User: What chemical problem does this site on the prophage repressor pose for a nanobody?

Model: It mixes greasy and charged surfaces. Helices and neighboring loops present leucines and aromatic rings among glutamates, aspartates and lysines, so a binder must cover the hydrophobic parts without burying unpaired charges. Every structure and binding outcome here is computed, and none is measured.

User: These are the sequences, each numbered sequentially rather than by an antibody scheme.

Target: MRNLGKEELIEYLLNYAFKHGLSYILVRGEPYDPALSFKHKHKMIINTNWHNSNELPFIIGHEIGHLMLGDSGIAYWPSFSGQNSEEEEADLFSLKIIYDYSCKNGDYIQEPGTFMQSYGIPERMTAATKQLFKDNDDLI

Starting nanobody: QVQLVESGGGLVQAEGSLRLSCLVSGDISNVLFIGWYRQAPGKQREFVARILFLGSLSYADSVRGRFTISKDNSKKTLYLQMGSLQPEDTAVYYCRLLSPGSYWGQGTQVTVSS

The two are predicted to dock like this:
């Protein structure tokens, strides 16, 4: 039984984008073609053929993060640790919005590793996810 | 309903300082970030500083080292301490909160004279 929750999560994320005036184009690119965000056009391009299909919801949330945060249109490049602060913020945005989605849908995952595996959260987010599960205080 | 009310703007001479405040009220939950943006005459609104949900801070390159973002949760207030102000910092400054809807304050004018 594959990924019924993944399809629902993708639909949620795309609907979130639509509600906030963001447009998107879904393309079947090459397996390593990155997603793109265009701040001034409020548009993102999502590669539905990404080599790790379980990451697709996180990638969508990352591009939404760039547009919602008002960042430059920088291509997603998950393999490099030297990403600028805009990439780190987009990753955190995606983590938070997916985590909040999981809570709304009554998922009772209390273990960070299980959450990450279930929702396609990239391994580089392990520390941020562990902190999120430990510290649930409102930002303000 | 979330409401954001900025204050602390005004006229200041170059190299001067100001502290902006943003009072947050209403039904607040699941905040992703809170921060400051600004819009100078004839320019697009730009990011200044923000605090993300895990507490990390971000600054635009143009203000890093001169501006400090902070908050006081007991007062539901976000601050922007602005130092070494230059005429280029002249703008309307906006408080913004994302939860998950996007909320903006009305803005406060900062004018830096030479």
């Amino acid at each position: 039984m594959r990924n019924l929750g993944k399809e629902e999560l993708i639909e949620y994320l795309l609907n979130y984008a639509f509600k906030h005036g963001l447009s998107y184009i879904l393309v079947r690119g090459e397996p390593y073609d990155p997603a793109l965000s265009f701040k001034h056009k409020h548009k993102m391009i999502i590669n539905t053929n990404w080599h790790n299909s379980n990451e697709l919801p996180f990638i969508i949330g990352h591009e939404i993060g760039h547009l919602m945060l008002g960042d430059s249109g920088i291509a997603y490049w998950p393999s490099f640790s030297g990403q600028n602060s805009e990439e780190e913020e987009a990753d955190l945005f995606s983590l938070k919005i997916i985590y909040d989605y999981s809570c709304k849908n009554g998922d009772y995952i209390q273990e960070p590793g299980t959450f990450m595996q279930s929702y396609g959260i990239p391994e580089r987010m392990t520390a941020a996810t562990k902190q999120l599960f430990k510290d649930n205080d409102d930002l303000i | 309903q979330v409401q954001l009310v900025e204050s602390g703007g005004g006229l200041v001479q170059a190299e001067g300082s100001l502290r902006l405040s943003c009072l947050v009220s209403g039904d607040i939950s699941n905040v992703l970030f809170i921060g400051w943006y600004r819009q100078a005459p004839g320019k697009q609104r730009e990011f200044v500083a923000r605090i993300l949900f895990l507490g990390s801070l971000s600054y635009a390159d143009s203000v890093r080292g001169r501006f400090t973002i902070s908050k006081d949760n007991s007062k539901k207030t976000l601050y922007l301490q602005m130092g070494s102000l230059q005429p280029e910092d002249t703008a309307v400054y906006y408080c913004r909160l994302l939860s998950p809807g996007s909320y903006w304050g009305q803005g406060t004018q900062v004018t830096v004279s030479s």

With that nanobody as the parent sequence, is the R50K/L54F variant better, worse or tied?

Model: Far worse, by prediction, with no reliable binding pose. In the parent, CDR2's R50 forms salt bridges with target D71 and E89 and hydrogen-bonds to the L69 backbone, while L54 rests on target A128, Q131 and L132. Lysine may not reproduce that network, or phenylalanine may be too bulky.

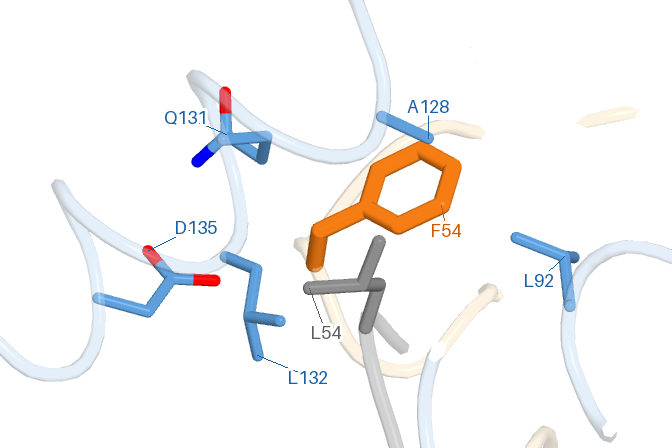
L54F near target A128, Q131 and L132, with the old side chain gray, the new one orange and the target blue. The close-ups each come from a single predicted structure, whose polar contacts are dashed; the text counts only contacts that most of the models share.

User: If the S102D variant were built, would it beat the parent?

Model: Most likely, yes: it is predicted to bind better and becomes the parent. Serine and aspartate at this CDR3 position both merely graze target H20 and M68, so the contacts don't explain the gain.

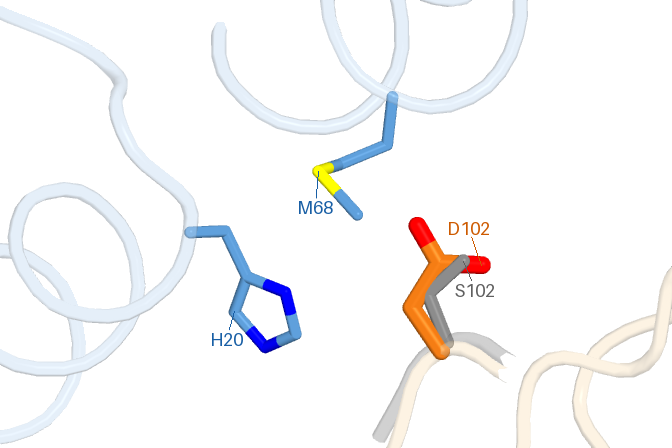
S102D beside target H20 and M68.

User: Should I expect I34N/L98A to leave binding intact or change it?

Model: Expect a large change for the worse, with no convincing complex. CDR1's I34 lies against target L139 and I140, and CDR3's L98 against target M68 and F93. One mutation adds polarity and the other removes bulk, so either could weaken a hydrophobic contact.

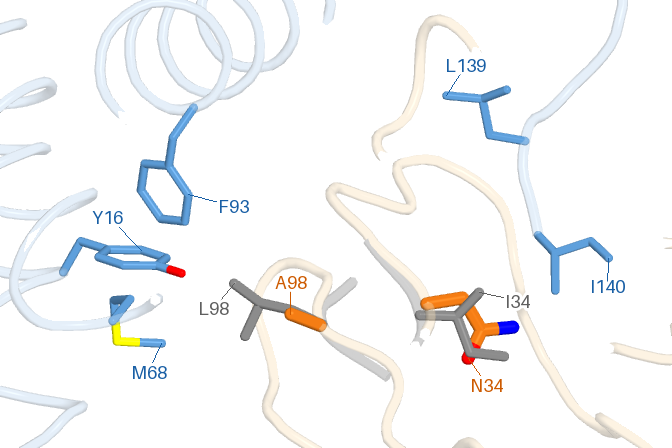
I34N/L98A with target M68, F93, L139 and I140.

User: How does binding shift, if at all, with L32V/L54D?

Model: Predicted binding shifts sharply downward. In CDR1, V32 keeps leucine's contacts with target F93 and K96, but D54 leaves target A128 and Q131 and only brushes L92. Binder I34 also loses target I140, and framework K71 and N73 lose hydrogen bonds to the target's L139 backbone. A carboxylate may suit that largely nonpolar spot poorly, though valine could contribute.

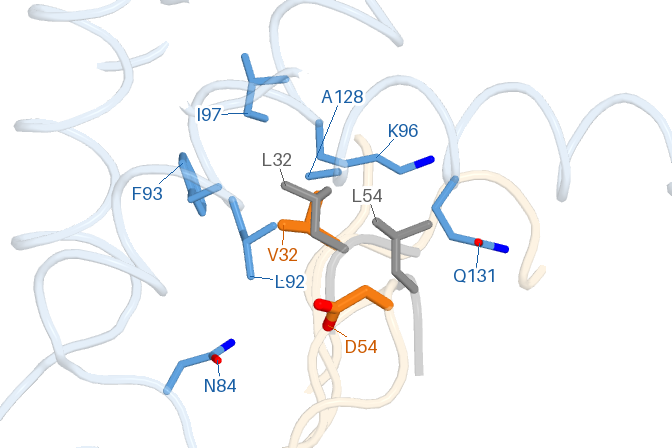
L32V/L54D with target L92, F93, K96, A128 and Q131.

User: Any binding penalty from F53I/L98Y?

Model: Yes, a large predicted penalty, and no dependable pose. CDR2's F53 sits against target L92, K96 and L132, and L98 against target M68 and F93. Isoleucine branches close to the backbone and tyrosine adds a large ring, so shape may be the trouble at either position.

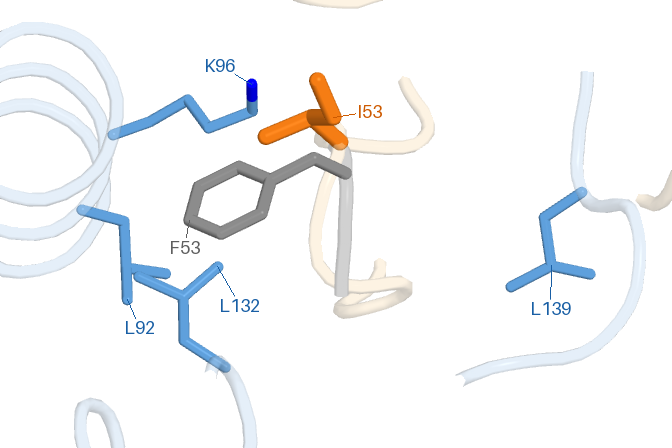
F53I near target L92, K96 and L132.

User: Is the V31K/F33Y variant expected to keep, gain or lose binding?

Model: It is predicted to lose binding. In CDR1, V31 contacts target L139, whereas K31 only skims target K96 and I140. Y33 keeps phenylalanine's contact with target L69, adds F93, and hydrogen-bonds to the E89 and F93 backbones. However, the pose moves: binder N30 loses target D100, and binder I34 and K71 lose their respective packing and hydrogen bond with L139. The new bonds apparently don't compensate.

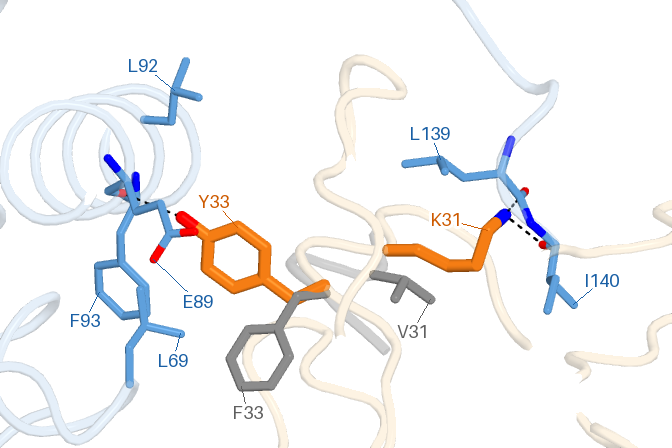
V31K/F33Y with target L69, E89, F93, L139 and I140.

User: Tag L54G/D102T as better, worse or a tie.

Model: Much worse in the prediction, which finds no trustworthy pose. Glycine removes the side chain covering target A128 and Q131 and may loosen CDR2. Threonine also replaces the helpful aspartate near target H20 and M68, so both mutations are suspects.

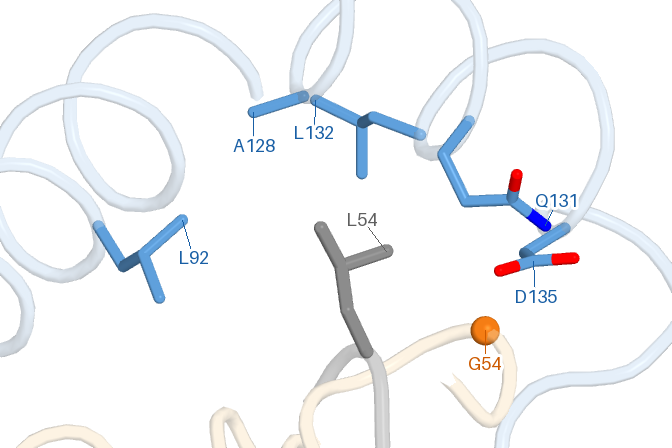
L54G near target A128, Q131 and L132.

User: Would an S56K/P100Q variant outdo the parent?

Model: Most likely, yes: predicted binding improves, and both mutations carry forward. CDR2's S56 hardly reaches target L92, but K56 lies along target E89 and L92 and forms a salt bridge with E88. Lysine plausibly suits this spot by offering both a greasy stem and a positive tip. In CDR3, position 100's backbone hydrogen bond moves from target Y16 to H20. Binder F53 gains target L95, while binder N73 loses its bond to the L139 backbone. Neither mutation can be credited alone.

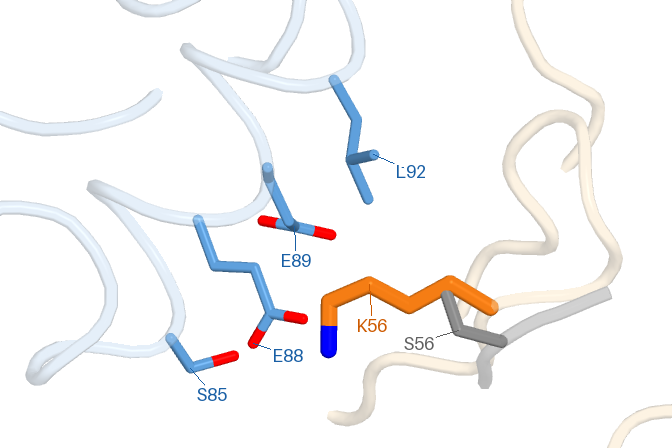
S56K with target E88, E89 and L92.

User: Should F53I/L98K leave binding as it is, or change it?

Model: It should change it greatly for the worse, with no credible pose predicted. F53 now covers target L92, L95, K96 and L132, and isoleucine may fit them poorly. Lysine at 98 would also bring a charge against the target's nonpolar M68 and F93.

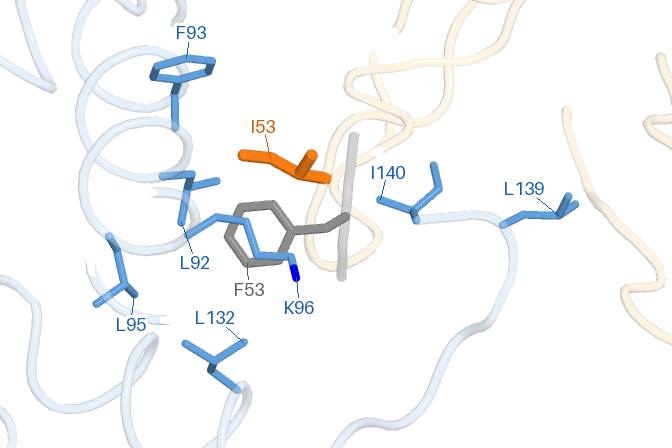
F53I with target L92, L95, K96 and L132.

User: Which way, if any, does I28V/F53R move binding?

Model: Steeply downward in the model, leaving no reliable complex. Valine shortens CDR1's I28, which touches target I140. Arginine at 53 would put a positive charge among the target's leucines and beside its K96, which seems the harsher change, though the pair doesn't prove it.

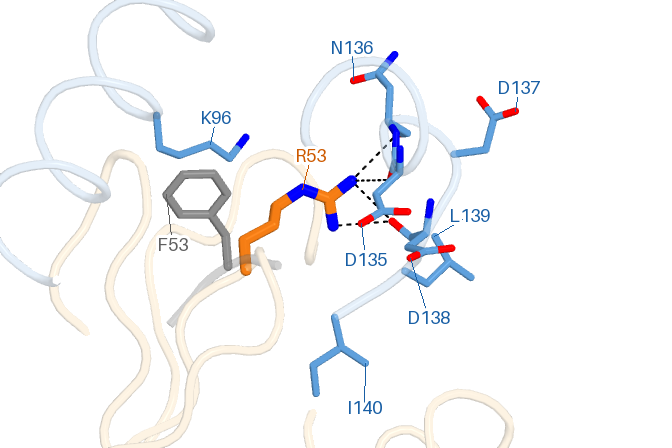
F53R near target K96, D137 and L139.

User: Does F33W/R50I carry a binding penalty?

Model: Yes, a heavy predicted one, without a convincing pose. Both parent residues touch target L69. Tryptophan may crowd it, and isoleucine cannot supply R50's hydrogen bond to the L69 backbone or its salt bridge with target E89.

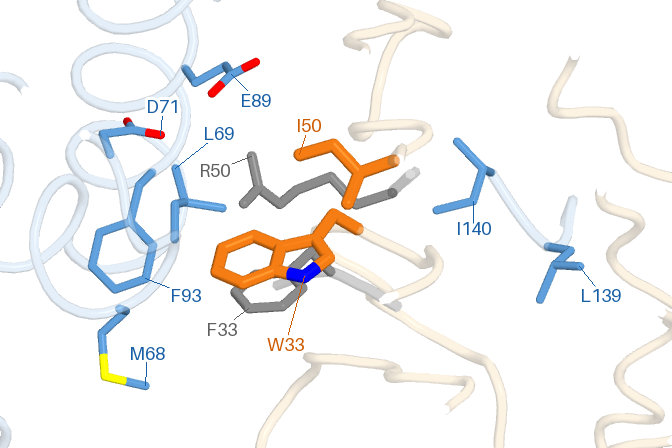
F33W/R50I with target L69, D71, E89 and F93.

User: Is L52P/L98F likely to keep, gain or lose binding?

Model: It is predicted to lose a great deal, and no dependable pose emerges. L52 leans on target E89, and proline could distort CDR2 there. Phenylalanine at 98 stays hydrophobic but may not fit against target M68 and F93 as leucine does.

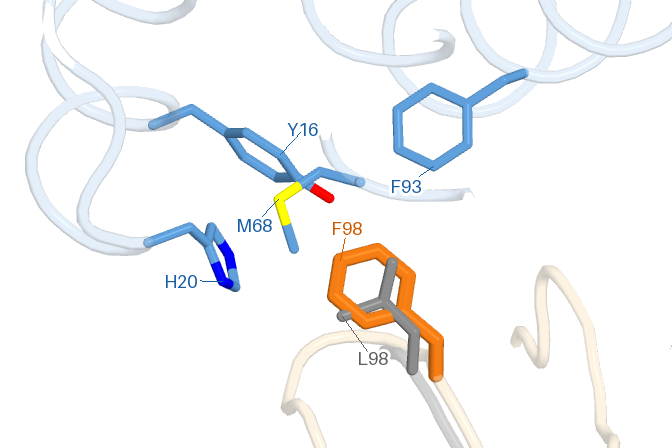
L98F with target Y16, H20, M68 and F93.

User: Better, worse or tie for F53L/G101S?

Model: Far better, by prediction, so this variant becomes the parent. L53 retains target L92, L95, K96 and L132 and adds D137. CDR3's G101 only grazes target H20, whereas S101 hydrogen-bonds to target K19. Binder L32, F33 and L52 gain target Y16, F93 and L69, respectively, while binder Y37 loses its bond to the L69 backbone and I51 loses L139. Leucine, branching farther out than isoleucine, may let the loops settle more snugly, but serine could equally drive the gain.

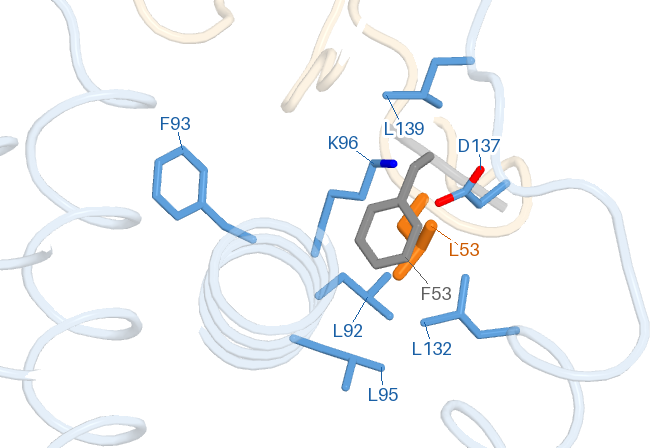
F53L with target L92, L95, K96, L132 and D137.

User: If built, would the Q100D variant beat this parent?

Model: Probably not; they are predicted to be about even, so the parent stays. Q100 hydrogen-bonds to target Y12 and rests on Y16. Aspartate trades these for a salt bridge with target K104, keeping the backbone-mediated bonds to target K19 and H20. The exchange appears to balance out.

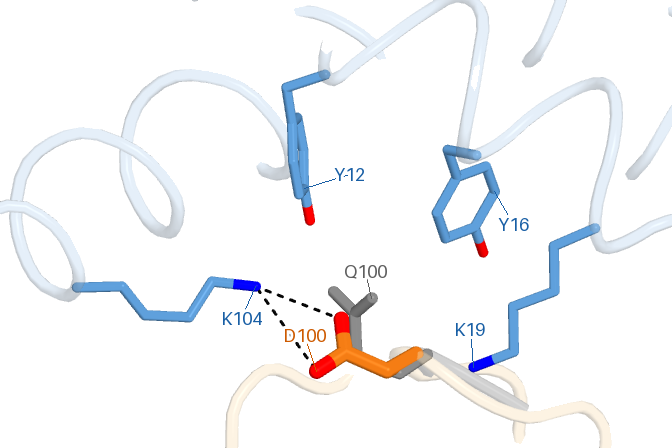
Q100D with target Y12, Y16, K19 and K104.

User: Should I expect V31L/L32T to preserve binding or alter it?

Model: Expect it to alter binding, much for the worse. L31 adds target I140 to valine's L139 contact, and binder K71 also gains I140. But where L32 touches target Y16, F93, K96 and I97, T32 keeps only F93. Binder F33 loses target M68, and binder N73 and S99 lose hydrogen bonds to target D138 and Y16. The smaller, more polar threonine is the likelier cause, though it isn't tested alone.

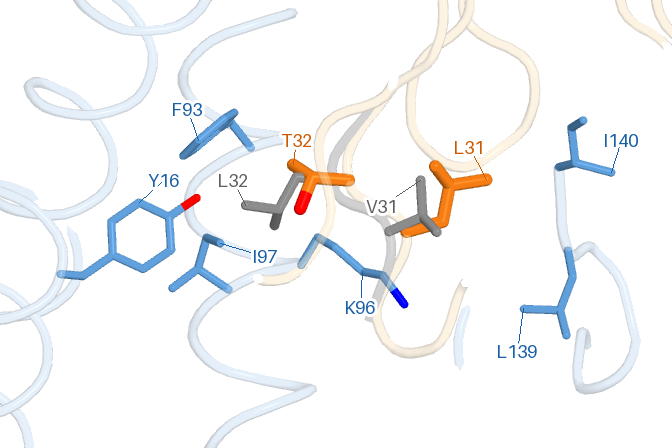
V31L/L32T with target Y16, F93, K96, I97, L139 and I140.

User: Which design comes out best overall?

Model: The one carrying F53L/S56K/P100Q/G101S/S102D. It is predicted to bind far better than the start, with a confidently modelled interface.

Its sequence: QVQLVESGGGLVQAEGSLRLSCLVSGDISNVLFIGWYRQAPGKQREFVARILLLGKLSYADSVRGRFTISKDNSKKTLYLQMGSLQPEDTAVYYCRLLSQSDYWGQGTQVTVSS

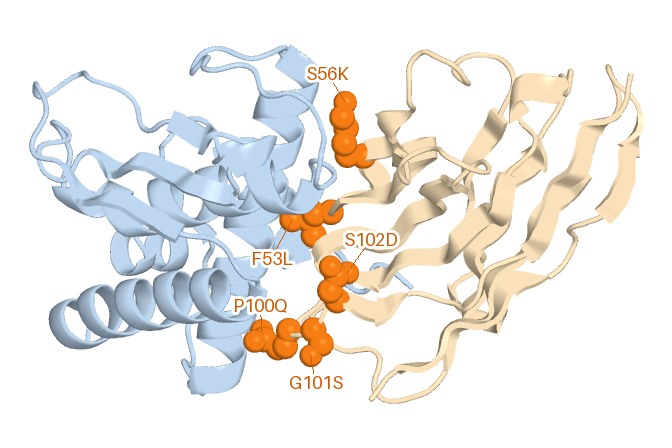
The final complex, with the target pale blue, the binder pale orange and side chains that differ from the start as orange spheres.

User: What does this target want from a binder?

Model: The predictions favor a well-fitted hydrophobic center. Binder L32, F33 and L98 gather around target F93, L53 covers target L92, L95, K96 and L132, and L54 meets target A128 and Q131. Aliphatic binder residues at 28, 31 and 34 hold the target's L139 and I140.

Around that center, they favor positive side chains facing the target's glutamates, with R50 at E89 and K56 at E88. In CDR3 they favor polar residues: glutamine or aspartate at 100, serine at 101 and aspartate at 102.

They disfavor variants that replace R50, L32, L54 or L98, or put isoleucine or arginine at 53. Those mutations all come in pairs, so individual blame is uncertain. The safer course is to avoid charge, cavities and extra bulk in the hydrophobic center, and to add polar contacts at its edge.